Single-residue swaps in a helical minibinder for a GCN5-related N-acetyltransferase

A leucine sits between a lysine and a glutamate near the start of the target chain, a greasy side chain with a charge on either side. The target is a GCN5-related N-acetyltransferase from Eubacteriales, and the binder is a 93-residue helical minibinder that covers this leucine with two of its helices. Complexes and binding outcomes alike are computed from models, not measured.

Target sequence: MEVRIERAKLEDAELILEGQRKCFLTLLERYQDHDLNPCNEKLESIQKSIIEHYFYKILVDGKFSGAVYVHENPDKLHMKLHTIYVLPEYQNLGVAQKAIEYVEKIHNCAVEWVLETPHDLEKNHHLYEKMGYVKTGKTEKINDRLTIVHFKKEISKLD

Starting binder sequence: SLSARGRRSRIDDPAFRRRLQEFLAENPDSPVARALAEYVKNRGEGSTAEEMVRLYEEAMGILSPENREIFQELFEDLIEAWREAEEERRRRQ

The two are predicted to dock like this:
Amino acid sequence: MEVRIERAKLEDAELILEGQRKCFLTLLERYQDHDLNPCNEKLESIQKSIIEHYFYKILVDGKFSGAVYVHENPDKLHMKLHTIYVLPEYQNLGVAQKAIEYVEKIHNCAVEWVLETPHDLEKNHHLYEKMGYVKTGKTEKINDRLTIVHFKKEISKLD
Amino acid sequence: SLSARGRRSRIDDPAFRRRLQEFLAENPDSPVARALAEYVKNRGEGSTAEEMVRLYEEAMGILSPENREIFQELFEDLIEAWREAEEERRRRQ
């Protein structure tokens, strides 16, 4: 099993959005976060993100299996792992972990990575902690069903 | 040194210019082909991402499948040049 990432092009926007809707629908039902949930993102928003920032397709044996969206601050030192999803048929195979490793290699000037995730997604929390992320203690209550927790990873530049 | 200034975008490459001229010749009455050529001249300077997306969507709506593929290749090279120009402008602020 070979996992690769590849920078998305505008022609990938519909494919990426389709996968995003498929992967986040259950979370939208759980959290009822209609204004913020990736399931409700517009095609134009995906297209703008592809142009302005770093959207990658995740490929497993050459097949589209997910996407990862990275926001790079203008200083190239501070990164946000904004959105990541893996299609259900590719989940629990270490695909997300490898994709995160690859974007960290590509964005190798980074000194800090941050991400935001629902409070109660324990599997996701364990993945991020395994990869060196730690909770910052910052939280944001969105509604009665959803609180967002913040994680950070500092990158040591000991050469 | 990779930090040295001298690297040119693909839109400055003669191969790109030939493809663009062939595309324009095959689409002489196309407003999206003309708009692409204008953006290439100034690397999309002054344009927002929203404007770039609108041109792309218009092109996908009116071009033949073959011409869409050619447009997509040319436009991707323009986007890369536009990104570099936008990054430089933000650094100067």
């Amino acid at each position: 099993m070979e996992v690769r990432i590849e920078r998305a092009k505008l022609e990938d926007a519909e494919l990426i959005l389709e996968g995003q809707r498929k992967c986040f629908l259950t979370l939208l039902e759980r959290y009822q976060d209609h204004d913020l949930n990736p399931c409700n993102e517009k095609l134009e928003s995906i297209q703008k993100s592809i142009i302005e920032h770093y959207f990658y397709k995740i490929l497993v044996d050459g097949k589209f299996s997910g996407a990862v969206y990275v926001h790079e601050n203008p200083d190239k030192l501070h990164m946000k792992l904004h959105t990541i999803y893996v299609l259900p048929e590719y989940q629990n195979l270490g695909v997300a972990q490898k994709a995160i490793e690859y974007v960290e290699k590509i964005h190798n000037c980074a000194v800090e990575w941050v991400l935001e995730t629902p409070h109660d997604l324990e599997k996701n929390h364990h993945l991020y902690e395994k990869m060196g992320y730690v909770k910052t203690g910052k939280t944001e209550k969105i509604n009665d069903r959803l609180t967002i927790v913040h994680f950070k990873k500092e990158i040591s530049k000991l050469d | 040194s990779l930090s040295a200034r001298g690297r040119r975008s693909r839109i400055d490459d003669p191969a790109f210019r030939r493809r663009l001229q062939e595309f324009l010749a095959e689409n002489p009455d196309s407003p999206v082909a003309r708009a692409l050529a204008e953006y290439v001249k100034n690397r999309g300077e002054g344009s927002t991402a929203e404007e770039m997306v609108r041109l792309y969507e218009e092109a996908m709506g009116i071009l033949s499948p073959e011409n869409r593929e050619i447009f997509q290749e040319l436009f991707e090279d323009l986007i890369e040049a536009w990104r570099e120009a936008e990054e430089e402008r933000r650094r100067r602020q």

The leucine is the target's Leu10. Around it lie the target's Arg7, Lys9 and Glu11, a helix running from Glu44 to Glu52, and a loop with Pro74 and Lys76. The binder's helix 4 brings Ala49, Glu50, Val53, Tyr56 and Glu57 to this surface, and its helix 5 brings a longer row from Gln72 to Arg91. In each trial below, one or two swaps are made in the best design so far, called the reference, and the result is compared with it.

Trial 1 makes two swaps in the starting design: serine 47 to proline, in the loop before helix 4, and glutamate 69 to alanine, in helix 5. Neither old residue has a steady contact with the target. Together the swaps are predicted to improve binding, and both are carried into the new reference. Pro47 and Ala69 do not touch the target either, so the contacts do not explain the gain. It may come from the binder's own fold, since proline stiffens a loop and alanine suits a helix.

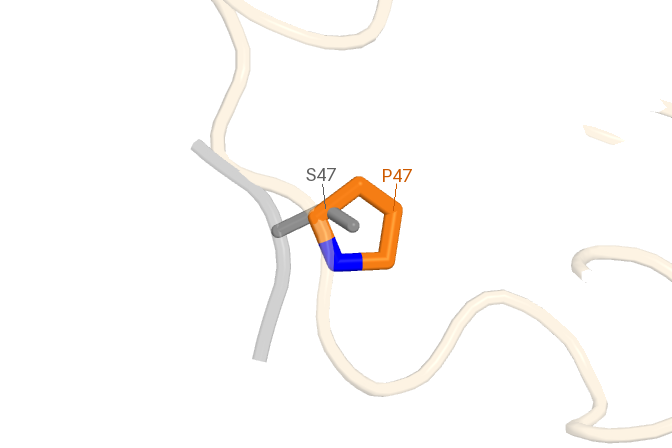
Close-up of serine 47 to proline, with the old side chain in gray and the new one in orange; no target residue is close enough to be drawn. These views use one predicted model apiece and draw its polar contacts as dashes; a bond that most other predictions lack is treated as absent in the text.

Trial 2 swaps arginine 83 to alanine in helix 5. The arginine side chain hydrogen-bonds to the backbone of the target's Ile50 and Ile51, although it also lies near the like-charged Arg7. The swap is predicted to impair binding severely, and the reference stands. The model offers no trustworthy placement for the variant, so no new contacts can be read. Alanine's small, nonpolar side chain cannot make those hydrogen bonds, which probably accounts for the loss.

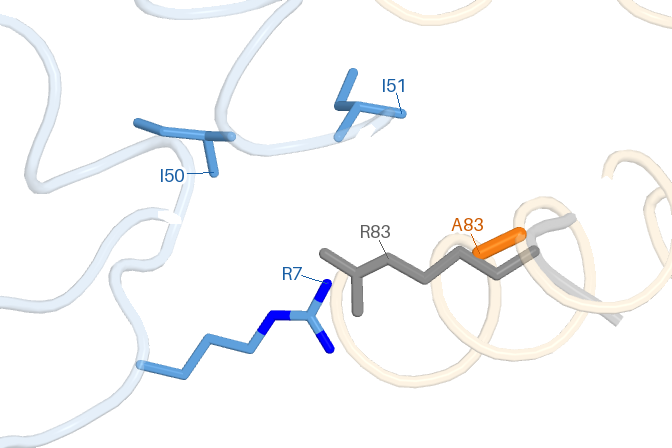
Close-up of arginine 83 to alanine, laid onto the earlier design's pose, with the target's Arg7, Ile50 and Ile51.

Trial 3 pairs valine 32 to threonine, in helix 3, with tryptophan 82 to arginine, in helix 5. Val32 has no steady target contact, while Trp82 lies against the target's Ile51 and Glu52. The pair is predicted to impair binding by a wide margin, so neither swap is kept. Again the variant has no reliable pose. A charged side chain is likely a poor replacement for a broad aromatic one beside Ile51, but the trial does not separate the two swaps.

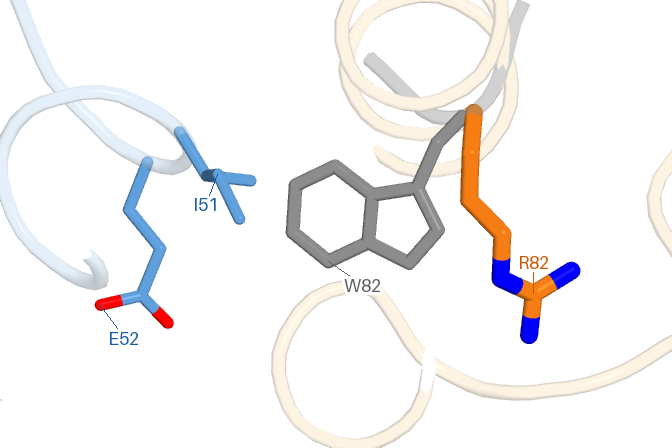
Close-up of tryptophan 82 to arginine, laid onto the earlier design's pose, with the target's Ile51 and Glu52.

Trial 4 swaps tyrosine 56 to phenylalanine in helix 4, where the tyrosine rests on the target's Leu10. The change removes a single hydroxyl group and keeps the ring. Even so, it is predicted to impair binding greatly, and the reference is unchanged. No dependable pose is available for Phe56. The hydroxyl seems to matter, yet the tyrosine's only listed contact is with a greasy leucine, so the contacts do not show why.

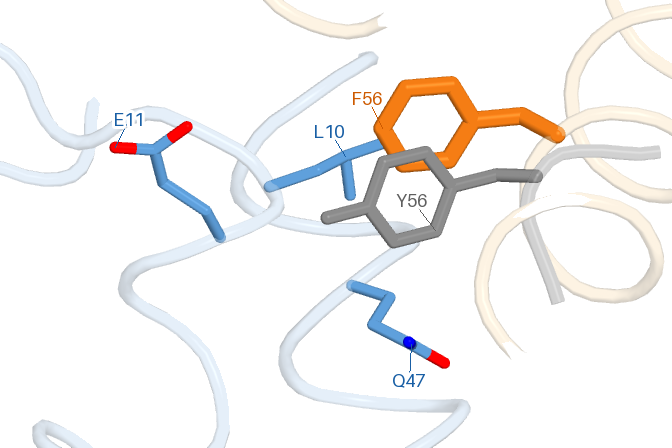
Close-up of tyrosine 56 to phenylalanine, laid onto the earlier design's pose, with the target's Leu10, Glu11 and Gln47.

Trial 5 makes two swaps in helix 5, glutamate 76 to glutamine and glutamate 87 to proline. Glu76 lies against the target's Lys9 and its side chain hydrogen-bonds to the backbone of Leu10; Glu87 forms a salt bridge with Lys76. The double swap is predicted to impair binding heavily and is dropped. Gln76 keeps only a faint contact with Lys9, and Pro87 has no steady contact at all. The likely reason is the loss of two negative charges that faced lysines, though the share of each is unknown.

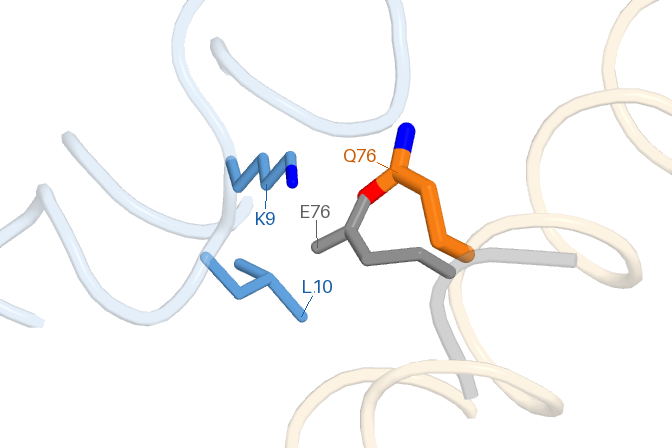
Close-up of glutamate 76 to glutamine, with the target's Lys9 and Leu10.

Trial 6 combines glutamate 87 to arginine with arginine 90 to leucine, both in helix 5. In the reference, Glu87 pairs with the target's Lys76 and Arg90 lies against Pro74. Binding is predicted to be strongly impaired, and the reference is retained. The new side chains cannot be placed with confidence. Arginine at 87 would set a positive charge near Lys76 where a negative one had been, a probable cause, although the leucine at 90 may contribute.

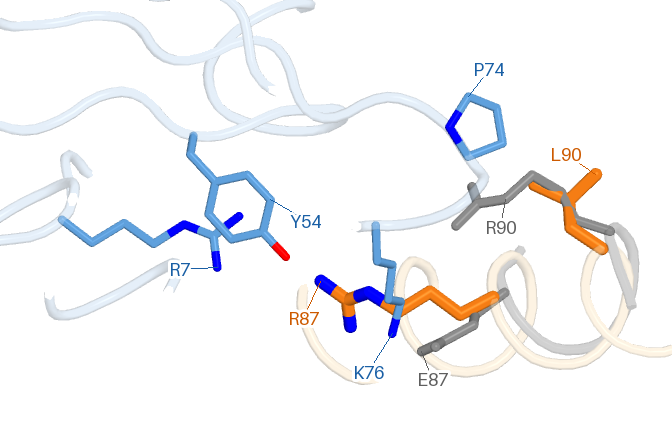
Close-up of glutamate 87 to arginine and arginine 90 to leucine, laid onto the earlier design's pose, with the target's Arg7, Tyr54, Pro74 and Lys76.

Trial 7 swaps phenylalanine 75 to isoleucine in helix 5. Phe75 is another of the residues resting on the target's Leu10. This swap, too, is predicted to impair binding severely, and Phe75 stays. The variant's pose is too uncertain to show what Ile75 touches. Isoleucine is just as greasy in kind but smaller and without a ring, so an aromatic side chain is probably what suits Leu10 here.

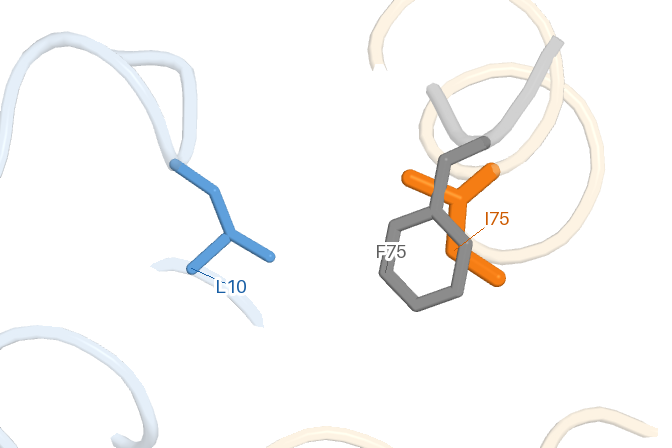
Close-up of phenylalanine 75 to isoleucine, laid onto the earlier design's pose, with the target's Leu10.

Trial 8 swaps glutamate 57 to serine in helix 4. The glutamate hydrogen-bonds to the target's Gln47. The swap is predicted to improve binding, and Ser57 joins Pro47 and Ala69 in the new reference. Ser57 makes only a slight contact with Gln47. A lost hydrogen bond would not by itself suggest a gain, so the contacts leave this result unexplained; they do suggest that the bond is dispensable.

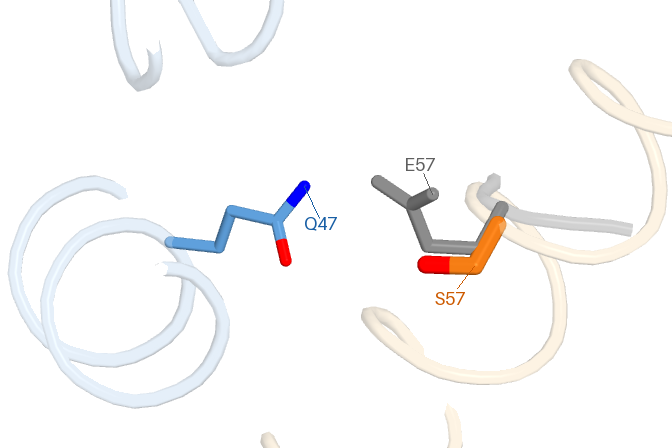
Close-up of glutamate 57 to serine, with the target's Gln47.

Trial 9 joins proline 14 to alanine, in helix 2, with tyrosine 56 to phenylalanine, now tried beside Ser57. Pro14 has no steady target contact, and Tyr56 still rests on Leu10. The pair is predicted to impair binding greatly, leaving the reference as it was. The binder's pose shifts, and Phe56 touches both Leu10 and Glu11, while Ala14 touches nothing on the target. Contact with Leu10 therefore does not seem to be enough, which fits a role for the tyrosine's hydroxyl without proving it.

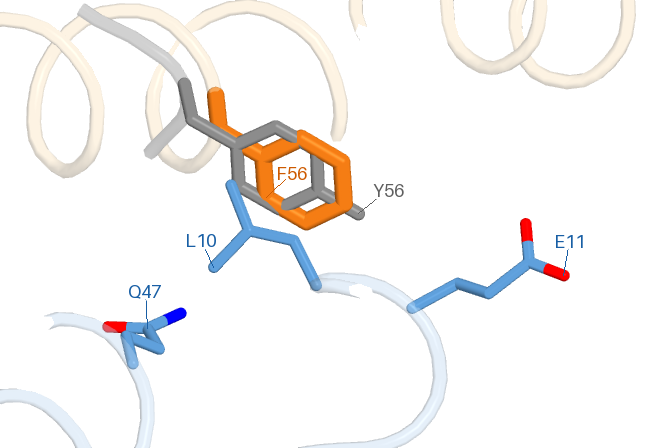
Close-up of tyrosine 56 to phenylalanine in trial 9, with the target's Leu10, Glu11 and Gln47.

Trial 10 swaps alanine 69 back to glutamate and tryptophan 82 to tyrosine, both in helix 5. Ala69 has no steady target contact; Trp82 covers the target's Ile51 and Glu52. Together they are predicted to impair binding by a large margin, and neither is adopted. The pose shifts, and Tyr82 keeps Ile51 but loses Glu52. Elsewhere the salt bridge from Glu50 to Lys48 and the hydrogen bond from Glu76 to the backbone of Leu10 disappear. Tyrosine's smaller ring may cover too little, though Glu69 could also play a part.

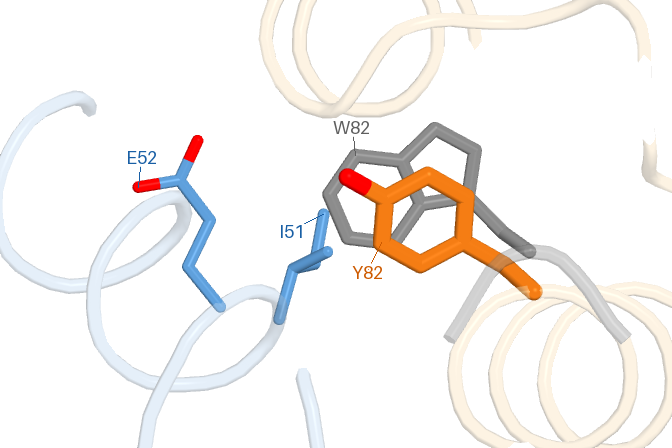
Close-up of tryptophan 82 to tyrosine, with the target's Ile51 and Glu52.

Trial 11 pairs tyrosine 56 to alanine, in helix 4, with glutamate 87 to aspartate, in helix 5. The old residues touch Leu10 and form the salt bridge with Lys76, respectively. The outcome is a prediction of severely impaired binding, and both old residues remain. No confident placement exists for either new one. Alanine gives up the whole aromatic ring, and aspartate keeps the charge on a shorter side chain; the first looks like the greater loss, but the trial cannot settle it.

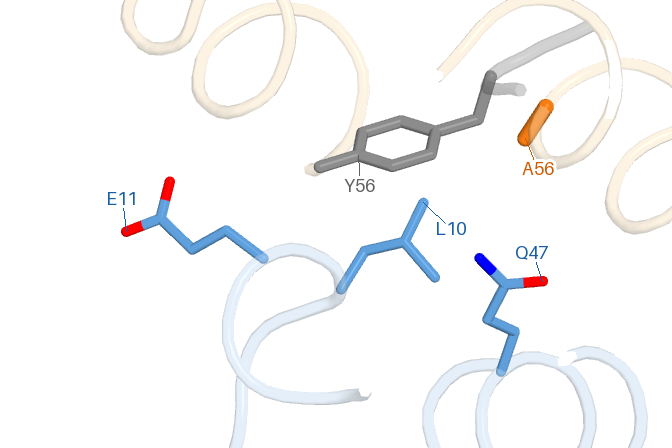
Close-up of tyrosine 56 to alanine, with the target's Leu10, Glu11 and Gln47.

Trial 12 swaps valine 53 to glutamate in helix 4. The valine lies against the target's Glu44, Gln47 and Lys48. The swap is predicted to impair binding strongly and is not carried forward. Where Glu53 would settle is unclear from the model. Its negative charge would come near Glu44, which probably outweighs any attraction to Lys48.

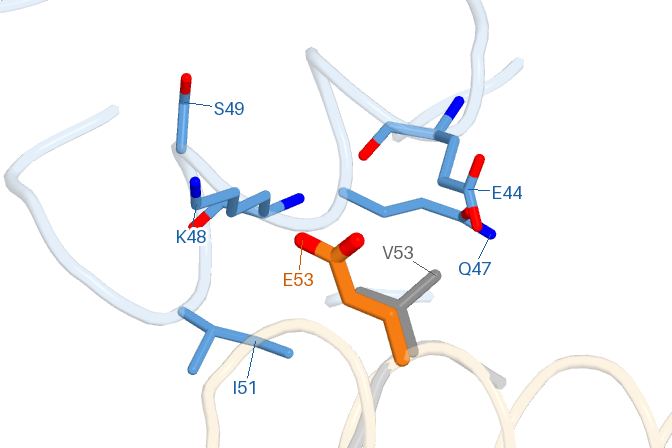
Close-up of valine 53 to glutamate, laid onto the earlier design's pose, with the target's Glu44, Gln47, Lys48, Ser49 and Ile51.

Trial 13 returns to arginine 83, this time swapping it to isoleucine. The arginine still lies against Arg7 and hydrogen-bonds to the backbone of Ile50 and Ile51. Binding is predicted to be severely impaired, and the arginine stays. The variant has no pose worth reading in detail. Isoleucine is bulkier than alanine but equally unable to hydrogen-bond through its side chain, so the polar contact, not mere bulk, is likely what counts.

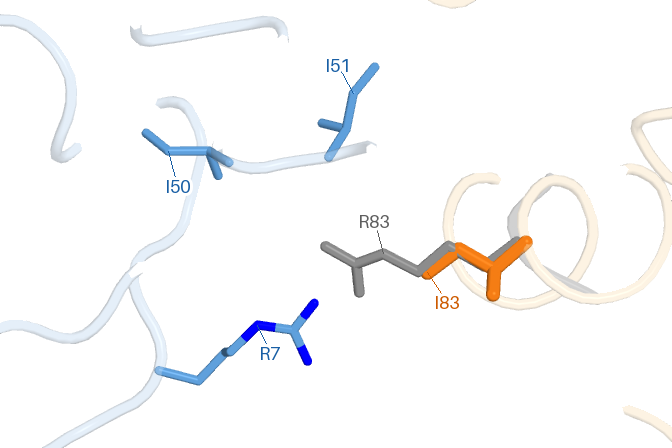
Close-up of arginine 83 to isoleucine, with the target's Arg7, Ile50 and Ile51.

Trial 14 makes neighboring swaps in helix 4, tyrosine 56 to lysine and serine 57 to threonine. Tyr56 rests on Leu10, and Ser57 only grazes Gln47. The pair is predicted to impair binding heavily, so the reference keeps both residues. Neither new side chain can be located reliably. A charged, ring-free lysine is a likely mismatch for Leu10, though the threonine is not ruled out as a contributor.

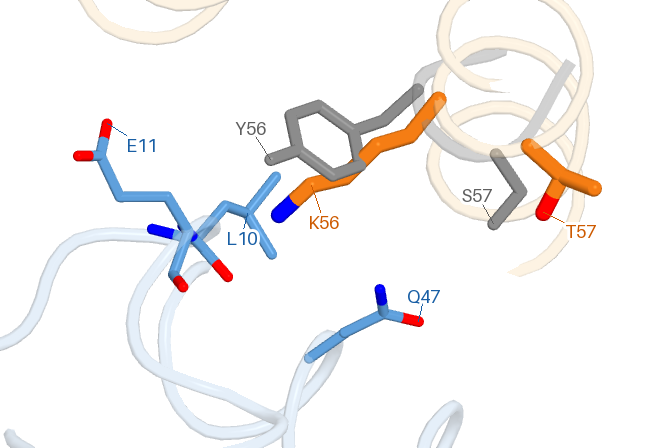
Close-up of tyrosine 56 to lysine and serine 57 to threonine, laid onto the earlier design's pose, with the target's Leu10, Glu11 and Gln47.

Trial 15 combines alanine 49 to glutamine, in helix 4, with phenylalanine 75 to tyrosine, in helix 5. Ala49 fits against the target's Lys48 and Glu52, and Phe75 against Leu10. The two swaps are predicted to impair binding greatly, and the reference holds. Their new contacts cannot be read with confidence. Glutamine may be too large for the place alanine fills, and tyrosine adds a polar group next to Leu10; either could be responsible.

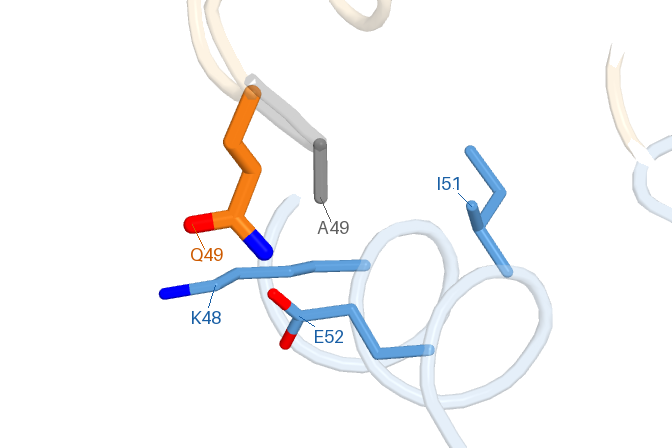
Close-up of alanine 49 to glutamine, laid onto the earlier design's pose, with the target's Lys48, Ile51 and Glu52.

The best design overall is the reference from trial 8, which carries Pro47, Ser57 and Ala69. It is predicted to bind far better than the starting design, and its modelled interface is a confident one.

Final binder sequence: SLSARGRRSRIDDPAFRRRLQEFLAENPDSPVARALAEYVKNRGEGPTAEEMVRLYSEAMGILSPENRAIFQELFEDLIEAWREAEEERRRRQ

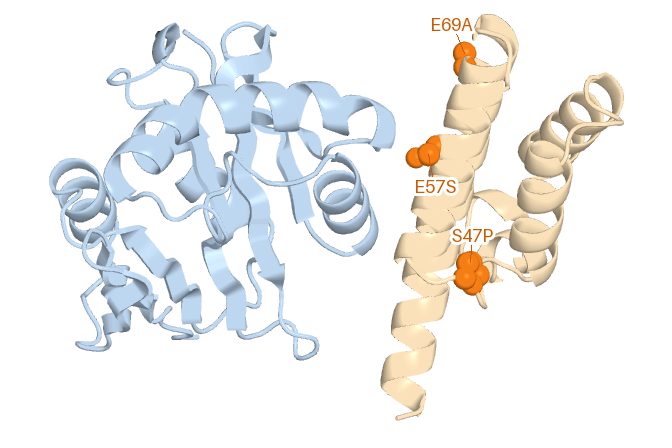
The whole final complex, with the target in pale blue, the binder in pale orange, and the side chains that differ from the start as orange spheres.

For this target, the predictions favor a binder that meets Leu10 with aromatic side chains from two helices. Position 56 wants tyrosine: phenylalanine fails in the model even as the only swap, and alanine and lysine fail in company with other swaps. Position 75 wants phenylalanine; isoleucine alone is predicted to be much worse, while the case against tyrosine is clouded by its partner swap. Position 83 wants a side chain that can hydrogen-bond to the backbone of Ile50 and Ile51, as arginine does, and nonpolar replacements of either size are disfavored. Position 53 wants a small, uncharged side chain such as valine, and a negative charge near Glu44 is best avoided.

Other preferences are less certain, because the swaps came in pairs. Tryptophan at 82 appears to suit Ile51 and Glu52, glutamates at 76 and 87 appear to suit Lys9 and Lys76, and a small residue at 49 appears to suit the surface by Lys48 and Glu52. Glu50, which pairs with Lys48, and Ile79, which touches Leu10 and Ile51, belong to the final interface but were never varied. Finally, the predicted gains come from positions with little or no contact with the target, so the edge of the interface and the binder's own frame are reasonable places to look for improvement while the central contacts are left alone.